Side-chain replacements in a minibinder against an ant DUF4806 protein

The target was a DUF4806 domain-containing protein from Formicidae.

Target sequence: MLRMQAASNVMLKNITERLKKIEAAIKNRGQNVEEVNDNLIAPFLPLNAIDIVKEFDALLKMSHDTTRQFKHLISKTGGNNARDGIHRIFKKTFTNECAMKCSWKGHRNNFQVSNLHLTQIIKRQVIMRFTTCTEGEFDFITAEWFRFAQQRYKREKSKEIIMEENTEDD

Starting binder: MSEEEEEKFQKILEEIASLLEELVKYPEVSGKVELFINVFREAIASGDIEYLEELREILRRKLRRARR

Here is the predicted structure of the unmutated complex.
């Protein structure tokens, strides 16, 4: 660490200067009064593809700010009880189309969600908020939510078809 | 840190800086670039090449989408 290598110092100075130029370019565009609440997570949510799920999960692992924003979203999400809260959180987190490609344990070539960082963050937040909810109850309710995703997706597509028929006059 | 790891580290840093310079050109993603810079600074301080590799892949994906 002490002799970080004279060549590395030159490179780090170059990188630092380039980052400052990028920051100045952003500021020059008049983005200097932006109030940031969930800007790190909003572009990802709801997660609409498995590769996006993987990307978001990696960002949660790498970034304290991303994790903080995700926890904040969870804390703002309402719910009358643990089941209702879990359903609302996952509805905000996954599209039905993406969720139907997932399952709790990853059987039948589905993408496993039980081991994701995002899942463990949600689990911890729910149990802290609904103190009578056990880990087993969270796991069961969440697995159930993913298990019925295809049914929710089919219902969603049926509603879209009906609305398109009602607005199709030309 | 081995000589091979040091060269890999330096190459990754250069690649990420170049990706950020390109991303800032696209208005729909430029608002997020400042946050990616903060993540990059943390990754440089840690010196963890795997952490930097994950960031590089994320930025590559964002750039591909922005160019479409």
């Amino acid at each position: 660490m002490l002799r970080m290598q004279a060549a590395s110092n030159v490179m780090l100075k170059n990188i630092t200067e380039r980052l400052k130029k990028i920051e100045a370019a952003i500021k020059n565009r008049g983005q200097n009064v932006e109030e940031v609440n969930d800007n790190l997570i909003a572009p990802f949510l709801p997660l609409n593809a498995i590769d996006i799920v993987k990307e978001f999960d990696a960002l949660l692992k790498m970034s304290h700010d991303t994790t903080r924003q995700f926890k904040h979203l969870i804390s703002k999400t309402g719910g009358n009880n643990a089941r209702d809260g879990i359903h609302r959180i996952f509805k905000k987190t996954f599209t039905n189309e993406c969720a139907m490609k997932c399952s709790w344990k990853g059987h039948r070539n589905n993408f496993q969600v039980s081991n994701l960082h995002l899942t463990q963050i949600i689990k911890r937040q729910v149990i802290m908020r609904f103190t009578t909810c056990t880990e087993g109850e969270f796991d069961f309710i969440t697995a159930e939510w993913f298990r019925f995703a295809q049914q929710r997706y089919k219902r969603e597509k049926s509603k879209e078809i009906i609305m398109e028929e009602n607005t199709e006059d030309d | 840190m081995s000589e091979e790891e040091e060269e890999k580290f330096q190459k990754i840093l250069e690649e990420i800086a170049s990706l950020l310079e390109e991303l800032v050109k696209y208005p729909e993603v430029s608002g997020k670039v400042e946050l990616f810079i903060n993540v990059f600074r943390e990754a440089i301080a840690s010196g963890d090449i795997e952490y930097l590799e994950e960031l590089r892949e994320i930025l590559r994906r964002k750039l591909r989408r922005a160019r479409r």

All structures and effects on binding described here were computed, and none was measured in an experiment.

Round 1 made the binder replacements S18T and E21R in helix 1. S18 had hydrogen-bonded to target R18, while E21 formed a salt bridge with that arginine and lay against target I22. Predicted affinity decreased, and the starting design remained the template, the best design so far. No reliable pose emerged. Facing an arginine with another positive charge was a plausible cause, though S18T may have contributed.

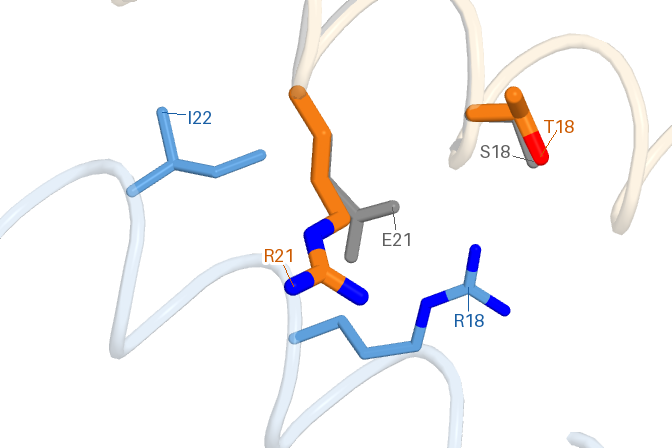
E21R and S18T beside target R18 and I22, with old side chains gray, new ones orange and target residues blue. In every panel, a dashed line is a polar contact in that particular model; the discussion ignores those that don't recur across predictions.

Round 2 combined E14Y and L20H. E14 had also been paired with target R18, and L20 grazed target L19 and I22. Computed binding went down sharply. The variant could not be placed confidently, perhaps because it gave up a salt bridge while putting a polar ring near hydrophobic residues.

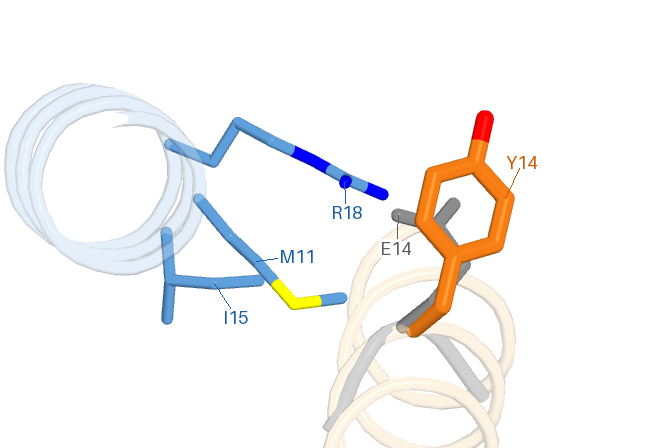
E14Y with target M11, I15 and R18.

Round 3 tried I49V at a helix 3 position with no steady target contact. It was predicted to be tolerated, without a gain, and was not kept. The valine also stayed off the target, although the pose shifted and binder Y51 left target M62.

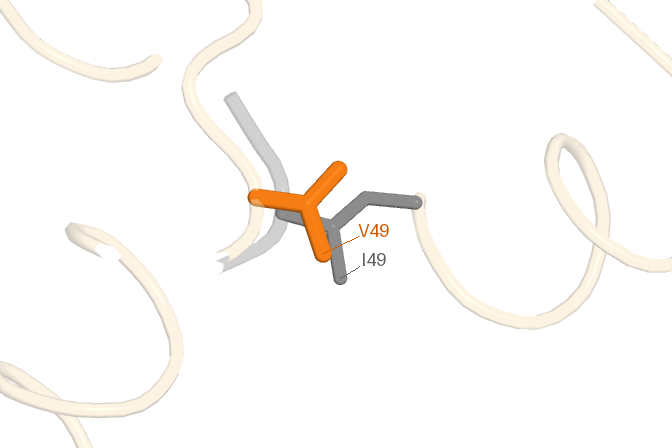
The site of I49V, with no target residue close enough to draw.

Round 4 brought Q10M, L35I, R41Q and L55E together. Q10 had rested on target M11 and L35 on target L40, R41 paired with target E23, and L55 brushed target M62. The variant came out behind in the prediction. Its pose was uncertain, leaving the lost salt bridge and the new charge at 55 as possible explanations only.

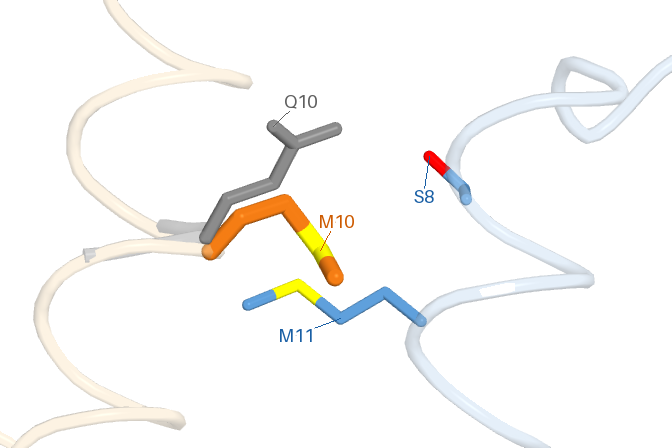
Q10M with target S8 and M11.

Round 5 tested K32R in helix 2, where the lysine had leaned on target P43. Predicted affinity was essentially unchanged, and the template stayed. The arginine reached target E55 for a salt bridge, apparently trading one contact for another of similar worth.

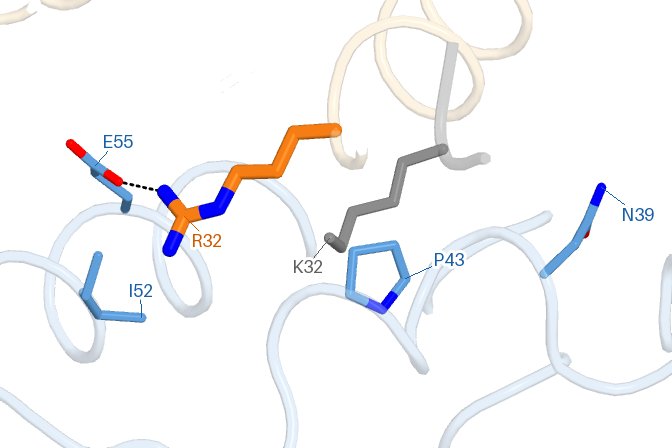
K32R with target N39, P43, I52 and E55.

In round 6 the replacements were Q10K, E42L, L55F and I58P. Q10 had contacted target M11, E42 and L55 skimmed target M62, and I58 sat against target E55. The set was predicted to be damaging and gave no dependable pose. Proline may have disrupted helix 3, but its effect was not isolated.

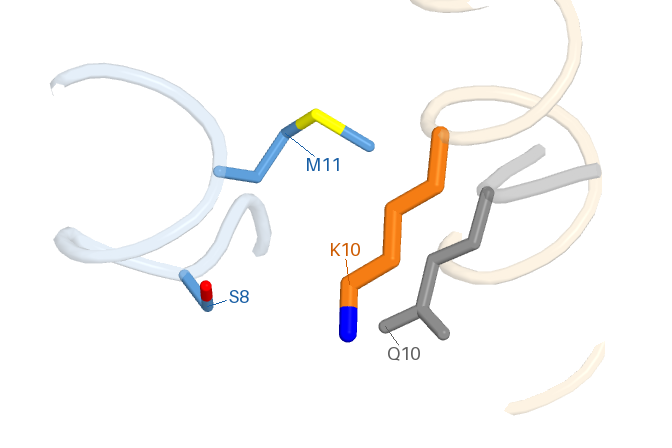
Q10K with target S8 and M11.

Round 7 reversed two charges with E34R and E54K. E34 had been marginally in contact with target I26, and E54 packed against target M62. Computed binding held about level, and neither was adopted. In a shifted pose, R34 grazed target I26 and V33 and K54 had no steady partner, suggesting that neither glutamate was essential at this stage.

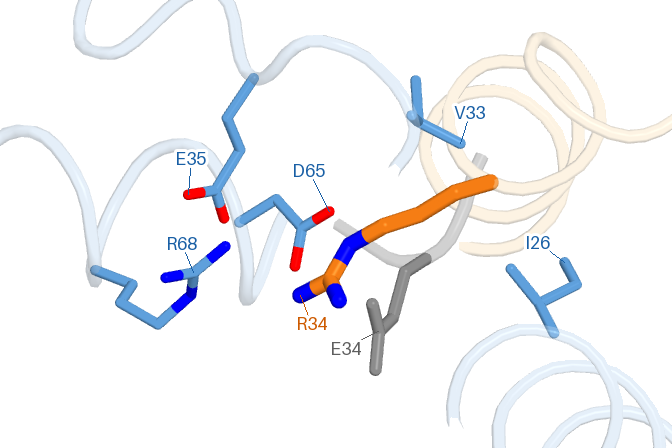
E34R with target I26, V33, E35, D65 and R68.

Round 8 introduced A17V, K32R, G47K and R68S. A17 had lightly touched target I15, R18 and I22, and K32 lay on target P43, while loop residues G47 and R68 had no steady contacts. This design came out ahead in the prediction and became the template. V17 now packed against target R18, R32 and K47 had no lasting partners, and S68 brushed target R124. The larger valine may have filled space beside the arginine, although the credit belonged to the set.

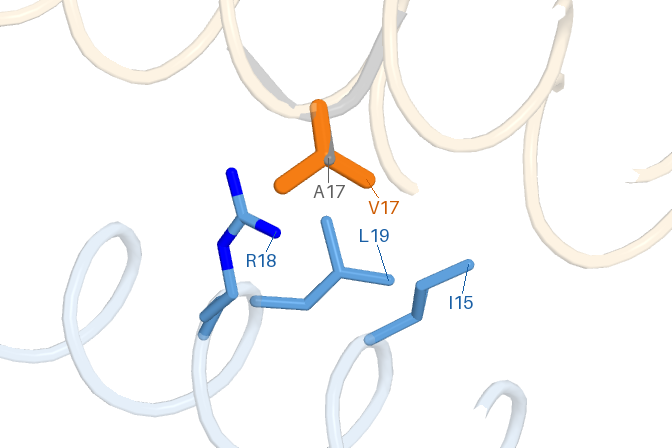
A17V with target I15, R18 and L19.

Round 9 paired Q10F with S68W. Q10 had rested on target M11, and S68 just reached target R124. The pair was predicted to be neutral and was set aside. The pose moved, with F10 spreading over target S8, M11 and L12 and W68 finding no steady contact. There seemed to be room for a ring at 10, but the wider packing brought no net benefit.

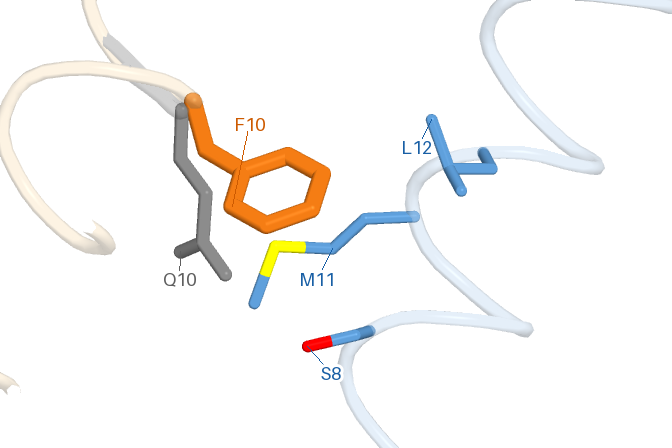
Q10F with target S8, M11 and L12.

Round 10 comprised S18Y, K25D, F40I and S68D. S18 had hydrogen-bonded to target R18, and F40 covered target I15 and L19. K25 and S68 only grazed target R29 and R124, respectively. Predicted affinity decreased greatly, and no pose could be trusted. Crowding at 18 or the loss of the ring over the hydrophobic patch could have been responsible.

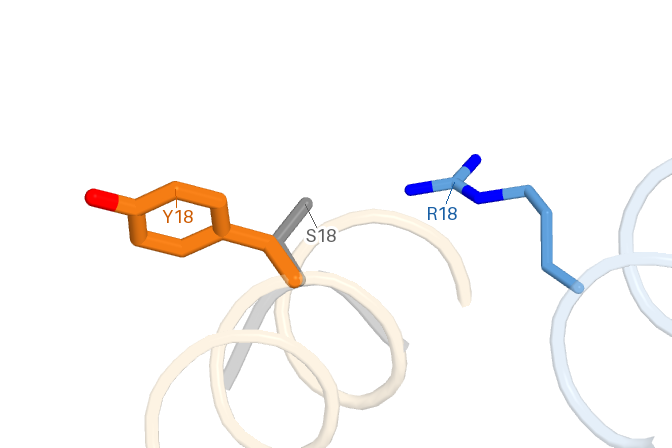
S18Y beside target R18.

Round 11 changed neighbors in helix 2 with F36Y and I37T. F36 had made no steady target contact, whereas I37 lay against target L19, I22 and E23. Computed binding went up substantially, making this the new template. Y36 packed against target F44, E55 and L59 and hydrogen-bonded to E55, while T37 retained L19 and E23. Binder E6, E34 and L35 gained packing on target M4, L40 and F44, respectively, though binder L13 left target I15 and V24 left target I26. The tyrosine hydroxyl probably anchored the ring, and the smaller threonine may have let the helix settle, but neither was tested alone.

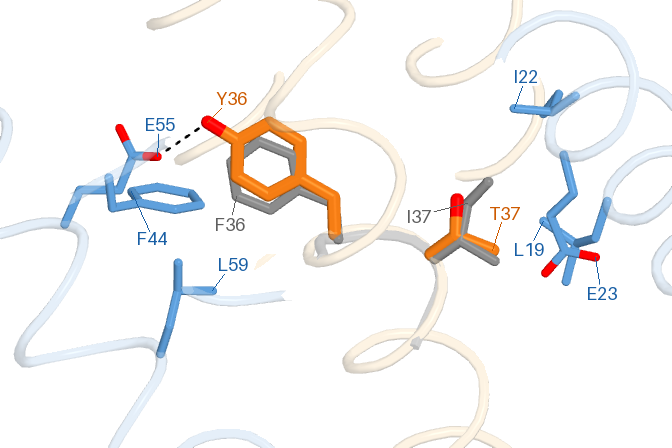
I37T and F36Y with target L19, I22, E23, F44, E55 and L59.

Round 12 made the single replacement L35F. The leucine had been nestled against target L40, F44 and T66. The variant came out far behind in the prediction and was dropped. F35 held no steady contact, binder Y36 lost its packing on target F44 and E55, and E34 left target L40, although V24 regained target I26. The ring was probably too bulky for the site and unseated its neighbors.

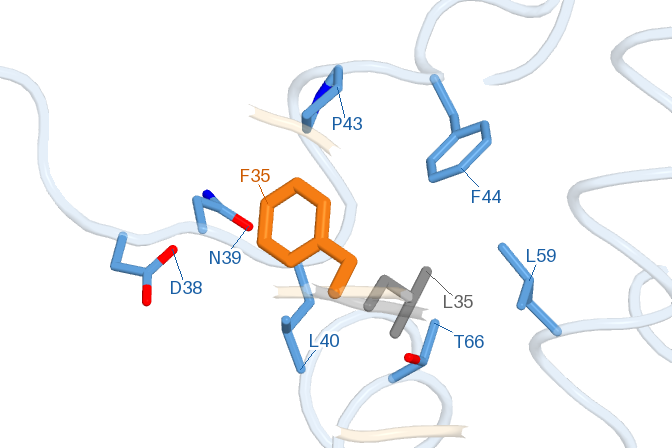
L35F with target D38, N39, L40, P43, F44, L59 and T66.

Round 13 applied S30I, V33T, E42D and L55Q. S30 had skimmed target I26 and R29, V33 packed against I26, and L55 brushed target L59 and M62. E42 hydrogen-bonded to target S63 and the backbone of H64 and D65, close to the like charge of D65. The combination was predicted to be severely damaging, with no convincing pose. Aspartate may have been too short for those hydrogen bonds, and the polar residues at 33 and 55 may have weakened hydrophobic packing.

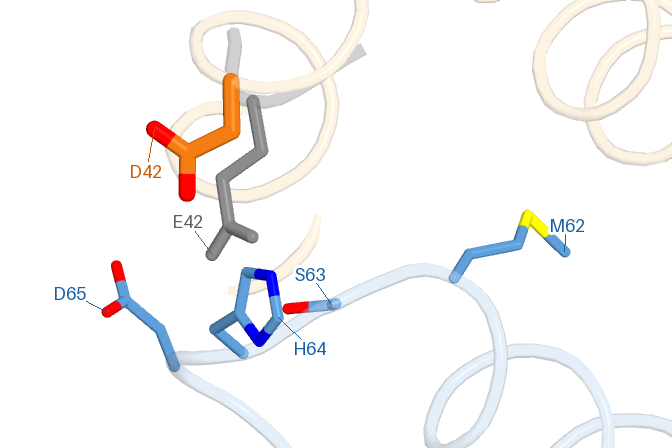
E42D with target M62, S63, H64 and D65.

Round 14 involved E6M, Q10W, V24W and E54W. E6 had touched target M4 and hydrogen-bonded to target S8, Q10 lay on target M11, V24 had a backbone hydrogen bond with target R29, and E54 contacted target M62. Predicted affinity decreased steeply. No pose was well defined, so crowding by the tryptophans remained a conjecture.

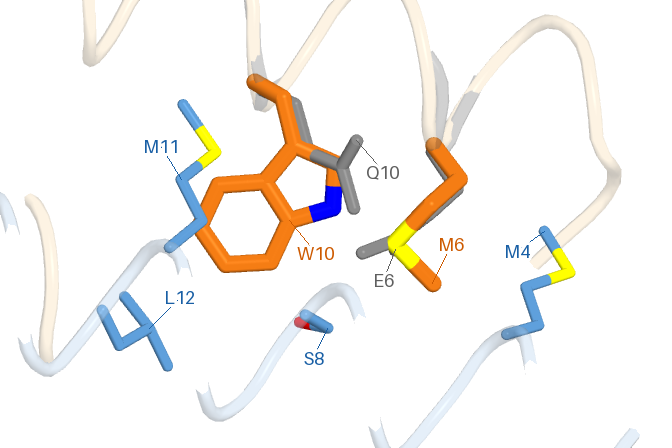
Q10W and E6M with target M4, S8, M11 and L12.

Round 15 altered helix 3 through E54D and I58R. E54 had packed against target M62, and I58 against target E55. Computed binding went down by a wide margin. Neither new residue held the target in the shifted pose. Binder R32 left target F44, and E34 and L35 left target L40, while V24 regained target I26. Since lysine at 54 had been tolerated on an earlier template, I58R was the likelier culprit, despite the prospect of a salt bridge with E55.

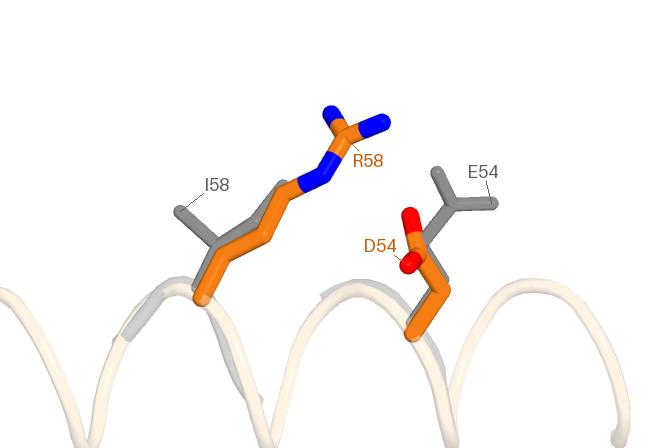
The sites of I58R and E54D, with no target residue near enough to draw.

Round 16 tested D48N in a loop with no steady target contact. It was predicted to be advantageous and entered the template. N48 also stayed off the target, but binder L13, V24 and L35 gained packing on target I15, I26 and I41, respectively, and E42 moved away from the like charge of target D65. The effect appeared indirect, perhaps through loop shape or net charge, and the contacts did not establish its cause.

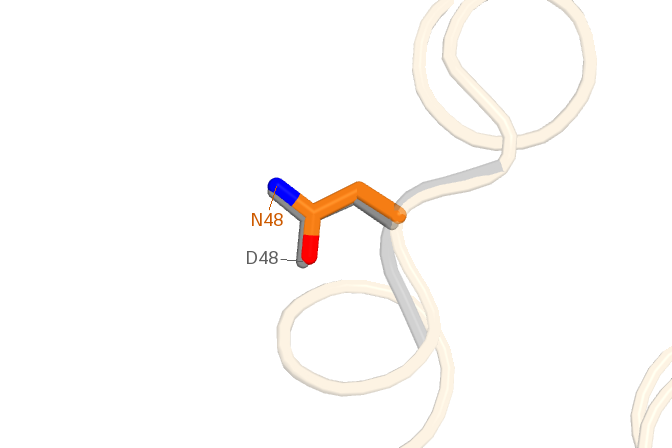
The site of D48N, with no target residue within drawing range.

Round 17 combined L13N, E14Q, V17W and K62R. L13 had packed against target I15 and V17 against target R18, while E14 and K62 formed salt bridges with target R18 and E55, respectively. Predicted affinity hardly changed, and the template was retained. W17 lay on target M11, N13 grazed M11, Q14 grazed target S8 and M11, and R62 bridged target D51 and E55. These contacts may have offset the losses, which included binder S18 with target R18, E21 with I22 and V24 with I26.

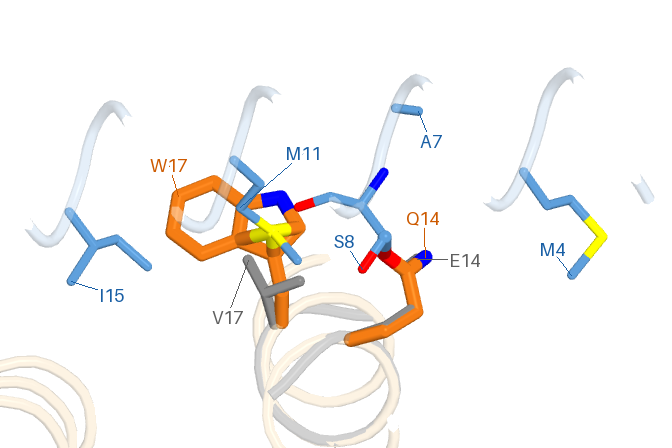
V17W and E14Q with target M4, A7, S8, M11 and I15.

The best design was that of round 16, carrying A17V, K32R, F36Y, I37T, G47K, D48N and R68S. It came out far ahead of the start in the prediction, with a confidently modelled interface.

Final binder: MSEEEEEKFQKILEEIVSLLEELVKYPEVSGRVELYTNVFREAIASKNIEYLEELREILRRKLRRARS

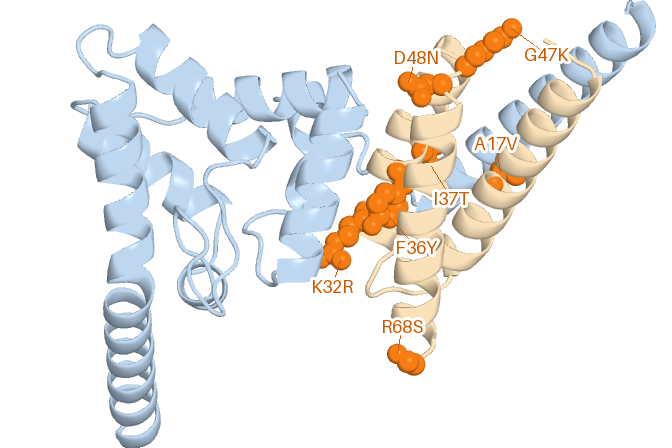
The final complex, with the target pale blue, the binder pale orange and side chains that differ from the start as orange spheres.

For this target, the predictions favored a closely fitted binder helix 2. The clearest evidence was for leucine over phenylalanine at 35, against target L40, I41, F44 and T66. Tyrosine at 36, packing on target F44 and L59 and hydrogen-bonding to E55, was favored together with threonine at 37. The best model also had hydrophobic V33 on target I26 and F40 on target I15 and L19, with R41 pairing with target E23 and E42 reaching target S63 to D65.

In helix 1, the favored design surrounded target R18 with acidic E14 and E21, small polar S18 and compact V17, although positions 14 and 17 tolerated change within one combination. In helix 3, it kept I58 against target E55, Y51 and E54 against target K61 and M62, and basic K62 and R65 opposite target E55 and D51. Asparagine was preferred to aspartate at loop position 48.

The predictions argued against extra bulk at 35 and, less firmly because the replacements came in groups, against a positive charge at 21, proline or arginine at 58, shorter side chains at 40 and 42, and several tryptophans at once.